# Fitting a nanobody to a bacterial A/B barrel protein

The surface this nanobody covers is mostly helical, with charged and polar side chains set among aromatic and aliphatic ones. It belongs to a bacterial stress-response A/B barrel domain-containing protein.

Target: MSHHLVQILLPLFDNQHEPLPGELHEQVKAKLTHEFGGVTAYVQAPAEGRWKDAGDETRDEMVMYEAVVDELDPAWWAQYRIVLMSHFQQKDIMVRALPILRL

Starting nanobody: DVQLVESGGGLVQPGGSLRLSCAYSGSTSDIEIIDWYRQAPGKERELVAGIAPLKFGGADSTNYADSVKGRFTISRDSAKNTVYLQMNSLKPEDTAVYYCNALVLSRRKARTYWGQGTQVTVSS

The predicted pose of the binder on its target:
Amino acid sequence: MSHHLVQILLPLFDNQHEPLPGELHEQVKAKLTHEFGGVTAYVQAPAEGRWKDAGDETRDEMVMYEAVVDELDPAWWAQYRIVLMSHFQQKDIMVRALPILRL
Amino acid sequence: DVQLVESGGGLVQPGGSLRLSCAYSGSTSDIEIIDWYRQAPGKERELVAGIAPLKFGGADSTNYADSVKGRFTISRDSAKNTVYLQMNSLKPEDTAVYYCNALVLSRRKARTYWGQGTQVTVSS
């Protein structure tokens, strides 16, 4: 009975503020659905519309993915994080697991 | 399980070129990364180049060791289930056994598979 909520934060834009291909996000959703039976995605925007001249800091938008995992294998997640870093061109990607009680 | 078979190694003069092939077979749909490693005599095995397929279209992600950037190119032909390492401007320091490696993330387990290697010799 070791359920965890695993959260992954992934950018919509690369480090040069260019859009990443949407196929990267589709692959994440497909992988998490296949391995864990489902995924929930939340778009997180740091600021919306307030910085027209800088603004378009909407390029910093992130997607939070959540999956419920009934047995956490840290080695699997460490390797998956490496795959995500490669695809999303990031030196660091937030992945964390929160213990949960599943009702 | 995944099976990997390397080919294309051989003897080449400095400045020459070789193309290595890594044919993969078996349960290939869960391969996340295919890497080339090399091991020179008396040295530890080191990463040379890697490719992470993008299964929903688009370009595969690639990366290279600093020592080979600009000289080596990794590519994939998904129709042939083969990854290539094009090696140009070869140097004696590139002499090594080259290994293909696959990372599989499936059924909540991470597994790696290795080929048997192919010898590359750059003779000065």

Structures and outcomes here are computed, not measured, with each effect inferred from how a model judges the predicted interface. Every variant is built on and compared with the template, the best design so far. Substitutions are always in the nanobody, numbered sequentially rather than by an antibody scheme.

## P53I

What happens when isoleucine replaces P53, a CDR2 proline that only grazes target Q27 and H87? The modelled interface improves, making this the template. I53 forms backbone hydrogen bonds to both residues, plausibly because removing proline frees a backbone amide and lets the loop adjust.

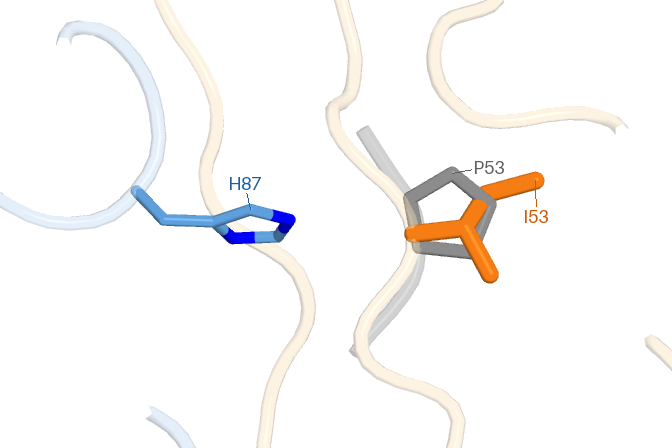
P53I beside target H87, with the old side chain gray, the new one orange and target residues blue. Throughout, dashed lines are the polar contacts of just the one model drawn; only those that persist from model to model count as bonds in the text.

## A52V/F56M

In CDR2, A52 rests against target H87, and F56 covers target E23, E26, Q27 and A30. How do valine and methionine compare? The variant is predicted to bind worse. V52 adds target V83 and S86, while M56 trades A30 for a backbone bond to Q27. However, binder I53 and L54 lose contacts, suggesting a displaced loop.

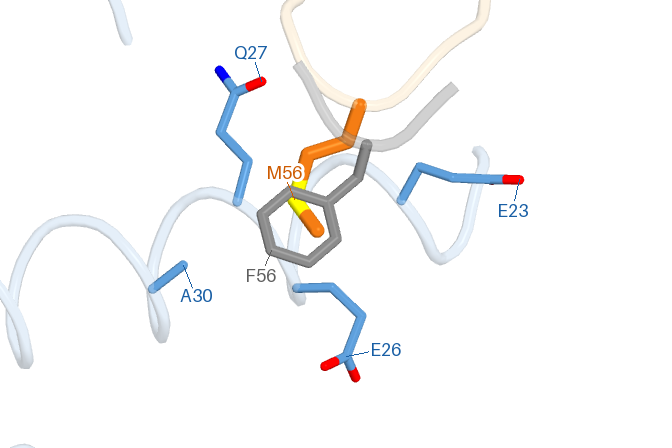
F56M with target E23, E26, Q27 and A30.

## F56W

Does tryptophan suit the same four-residue patch under F56? The modelled interface deteriorates. W56 keeps only target Q27 and A30, so the larger ring probably sits less comfortably on this helix.

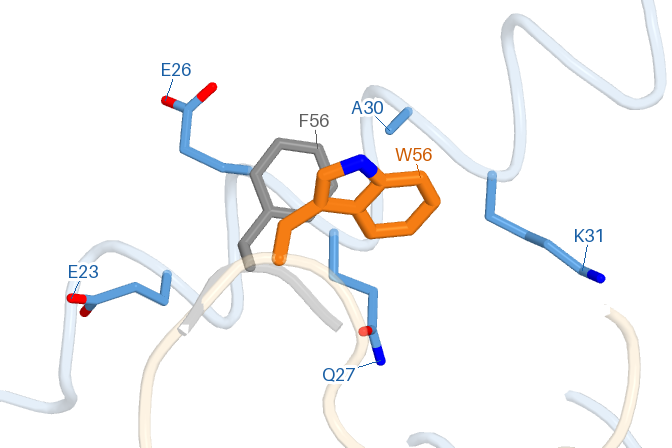
F56W with target E23, E26, Q27, A30 and K31.

## L105F/S106R

In CDR3, L105 nestles against target W76, Q79 and Y80, its backbone bonding to target K31. S106 just brushes target E35 and W76. What do phenylalanine and arginine do here? Predicted binding is far worse, and the model cannot place the nanobody reliably. Crowding at 105 is plausible, though either substitution could be responsible.

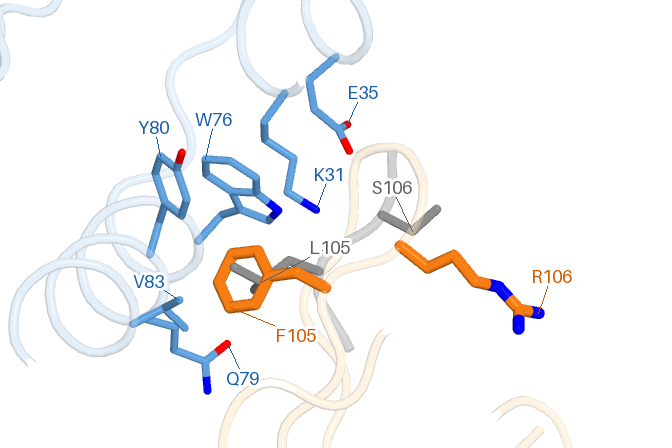
L105F/S106R near target K31, E35, W76, Q79 and Y80.

## I53P/F56Y

How does restoring proline, at the backbone linked to target Q27 and H87, combine with adding a hydroxyl to F56 on the target's E23–A30 stretch? The modelled interface deteriorates sharply, leaving no dependable binding geometry. The starting design docks with proline, so tyrosine or the combination probably contributes.

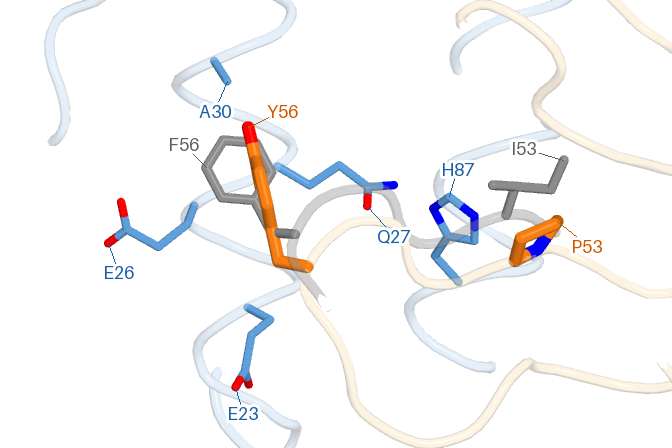
I53P/F56Y near target E23, E26, Q27, A30 and H87.

## E32K/L105F

E32 in CDR1 forms a salt bridge with target K31 and touches target V83, while L105 lies against target W76, Q79 and Y80. What follows from a charge reversal plus a ring? The variant is predicted to bind far worse, with its placement uncertain. K32 could repel K31, but L105F clouds the attribution.

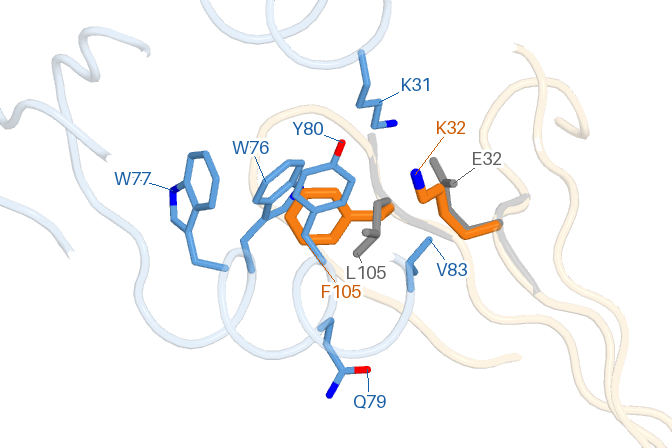
E32K/L105F laid onto the template's pose, near target K31, W76, Y80 and V83.

## L54Y

L54 in CDR2 contacts target E23, L24 and Q27. How does tyrosine fare there? The modelled interface deteriorates greatly. Y54 touches target L24 and H87 instead, and binder I53, F56 and S61 each lose a contact, although binder K109 gains a backbone bond to target W76. The ring seems to shift the fit.

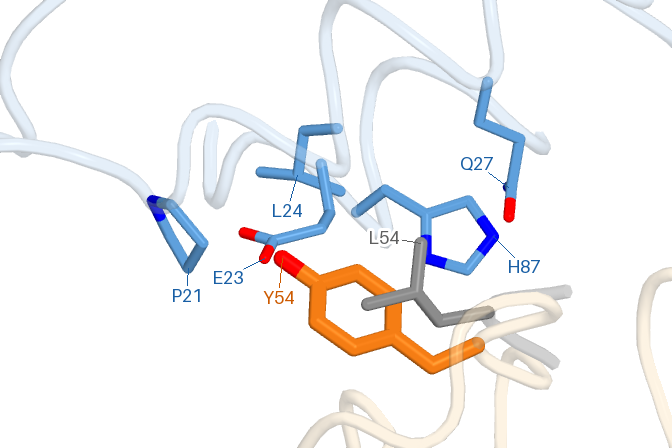
L54Y with target P21, E23, L24, Q27 and H87.

## A52Q/K55Q

A52 touches target H87. K55 bonds to target Q27 through its backbone and lies near the like-charged target K31. What do two glutamines bring? Predicted binding is much worse, and no trustworthy complex emerges. Any relief of repulsion may be outweighed by crowding at 52.

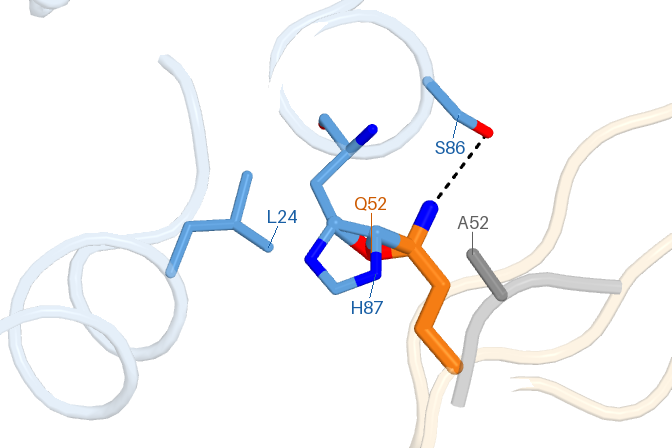
A52Q with target L24, S86 and H87.

## F56Y/L103W

F56 spans the target's E23–A30 stretch, and L103 in CDR3 leans on target Q79. What if they become tyrosine and tryptophan? The modelled interface deteriorates severely, with no convincing docking. Both F56Y variants share this outcome, which casts suspicion on tyrosine and leaves L103W unresolved.

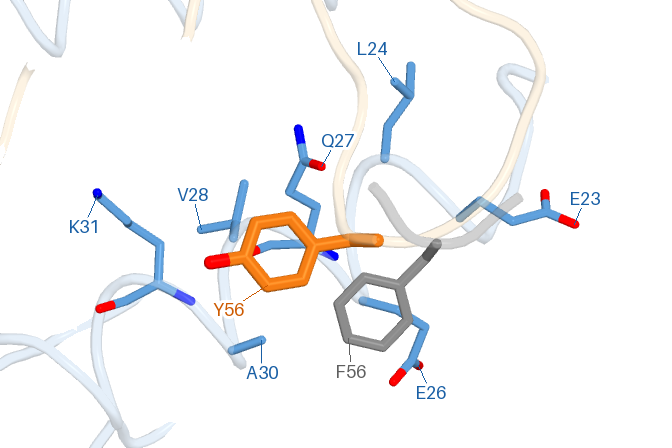
F56Y laid onto the template's pose, near target E23, E26, Q27 and A30.

## F56N/R108G

R108 in CDR3 makes a backbone bond to target E35 and a salt bridge with target D70. What happens when it shrinks to glycine while F56, over target E23, E26, Q27 and A30, becomes asparagine? The variant is predicted to bind better and becomes the template. N56 hydrogen-bonds to the backbone of target E23, G108 keeps the E35 bond, and binder L54 now reaches target H87. Smaller residues may let both loops settle, but neither substitution can take sole credit.

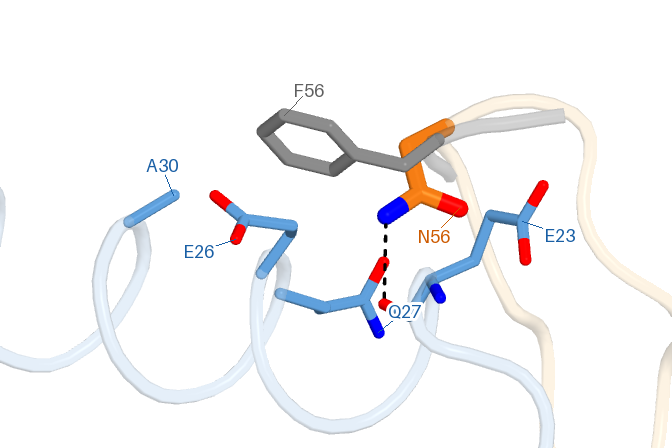
F56N with target E23, E26, Q27 and A30.

## A52Q

How does glutamine alone perform in place of A52, against target H87? The modelled interface deteriorates drastically, and the nanobody's position becomes uncertain. This substitution is damaging without K55Q, probably because there is little room beside the histidine.

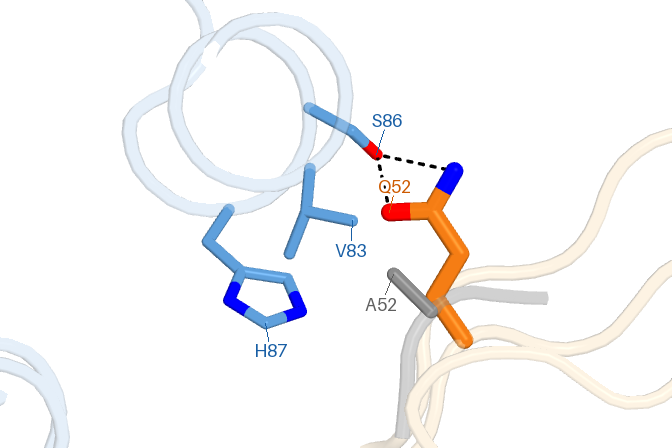
A52Q with target V83, S86 and H87.

## S29Y/R107N

S29 in CDR1 has no lasting contact with the target, while R107 in CDR3 bonds to target E35 through its backbone. Do tyrosine and asparagine make a difference? The modelled interface improves, and both pass into the template. Y29 still makes no steady contact and N107 keeps the same bond, so the contacts do not explain the gain.

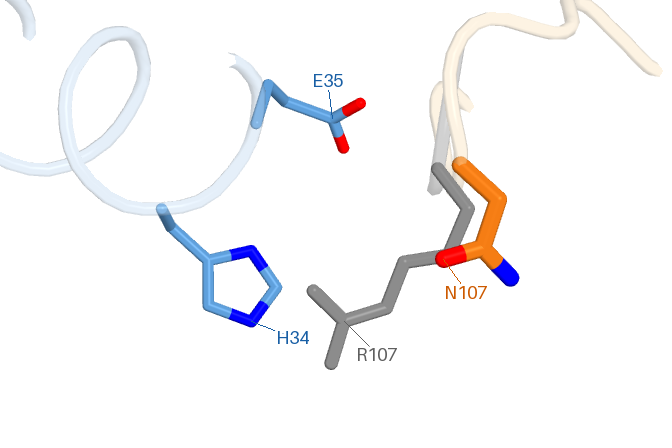
R107N with target H34 and E35.

## N107Y/G108Q

N107 and G108 both hold target E35 by their backbones. What comes of larger side chains? The variant is predicted to bind worse. Both bonds survive and Q108 adds contacts with target E35 and F36, but binder framework residue S61 loses a hydrogen bond to target S86. Extra bulk may tilt the nanobody.

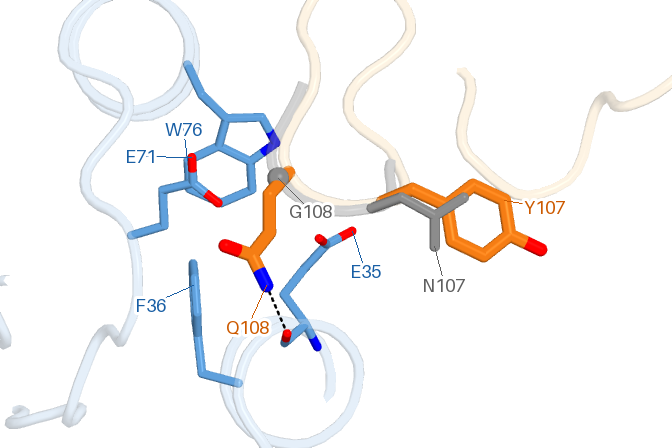
N107Y/G108Q with target E35, F36, E71 and W76.

## K55I/L105Y

K55 now only skims target Q27, while L105 still meets target K31, W76, Q79 and Y80. How do isoleucine and tyrosine fit? The modelled interface deteriorates steeply, without a credible placement. Every variant with a ring at 105 has fared this way, suggesting limited space, although each carries a second substitution.

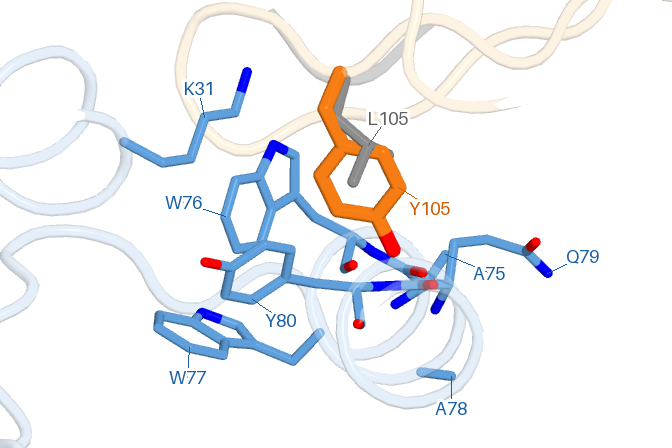
L105Y laid onto the template's pose, near target K31, W76, Q79 and Y80.

## E32H

E32 pairs with target K31 and touches target V83. Can histidine stand in? The variant is predicted to bind far worse. H32 still touches both, but an ordinary hydrogen bond replaces the salt bridge. The negative charge therefore seems important, consistent with the E32K variant.

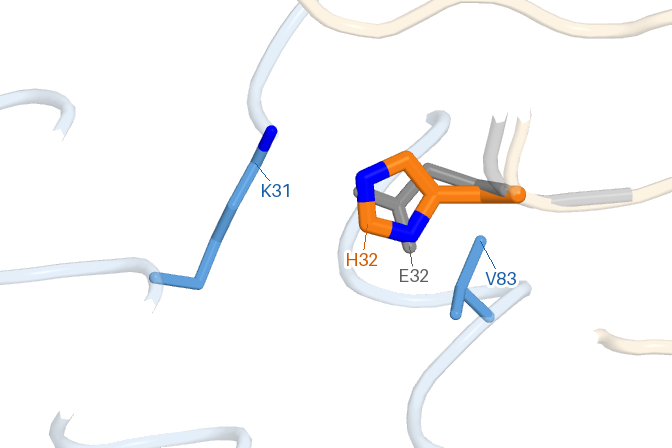
E32H with target K31 and V83.

## L54F/N56A

L54 touches target E23, L24, Q27 and H87, and N56 bonds to the E23 backbone. What do phenylalanine and alanine change? The modelled interface deteriorates. F54 loses H87, A56 swaps the E23 bond for a backbone bond to Q27, and binder S61 trades a bond to target S86 for one to H87. Either substitution may unsettle CDR2.

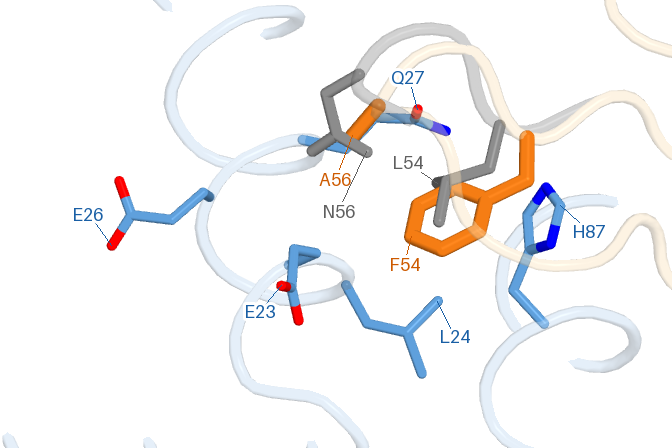
L54F/N56A with target E23, L24, E26, Q27 and H87.

## L54F/N107E

What if phenylalanine replaces L54, amid target E23, L24, Q27 and H87, while glutamate replaces N107, whose backbone holds target E35? Predicted binding is far worse. Both positions keep their partners, but binder N56 lets go of target E23 and binder S61 loses a bond to target S86. The ring may displace CDR2, and E107 may repel E35.

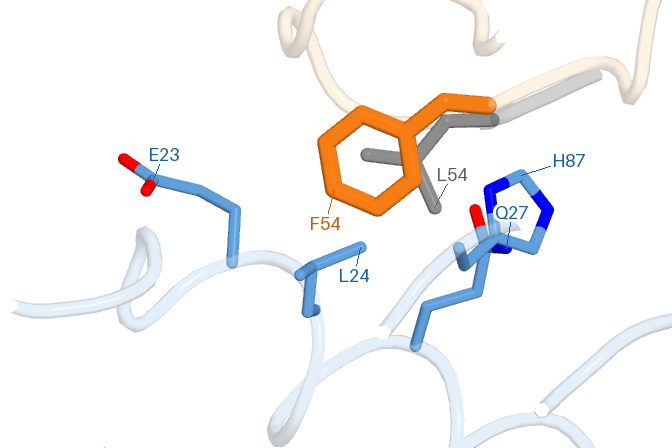
L54F with target E23, L24, Q27 and H87.

## What this target wants from a binder

The best design carries S29Y/P53I/F56N/R107N/R108G. It is predicted to bind far better than the starting nanobody, with moderate confidence in the modelled interface.

Final nanobody: DVQLVESGGGLVQPGGSLRLSCAYSGSTYDIEIIDWYRQAPGKERELVAGIAILKNGGADSTNYADSVKGRFTISRDSAKNTVYLQMNSLKPEDTAVYYCNALVLSNGKARTYWGQGTQVTVSS

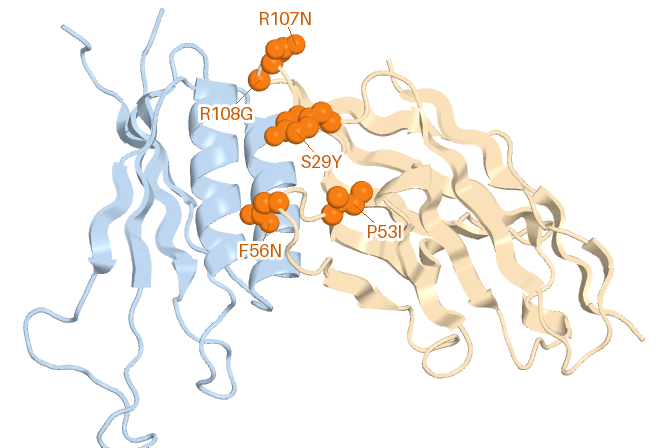
The final complex, with the target pale blue, the binder pale orange and side chains that differ from the start as orange spheres.

The predictions favor negative charge facing target K31: binder E32 and D30 both form salt bridges with it, and E32 is the one tested directly. They also favor leucines at binder 54, against target E23, L24, Q27 and H87, and at binder 105, against target W76, Q79 and Y80.

Near target H87, they favor a small alanine at binder 52 and isoleucine over proline at 53, with framework S61 bonding to target S86. Compact residues at binder 56, 107 and 108 do well, though they arrived in paired substitutions. N56 bonds to the backbone of target E23, while N107 and G108 hold target E35 through their own backbones.

The predictions argue against losing the charge at binder 32, glutamine at 52, tyrosine at 54 and tryptophan at 56. On evidence from paired substitutions only, they also discourage tyrosine at 56, phenylalanine at 54, rings at 105 and an acid at 107.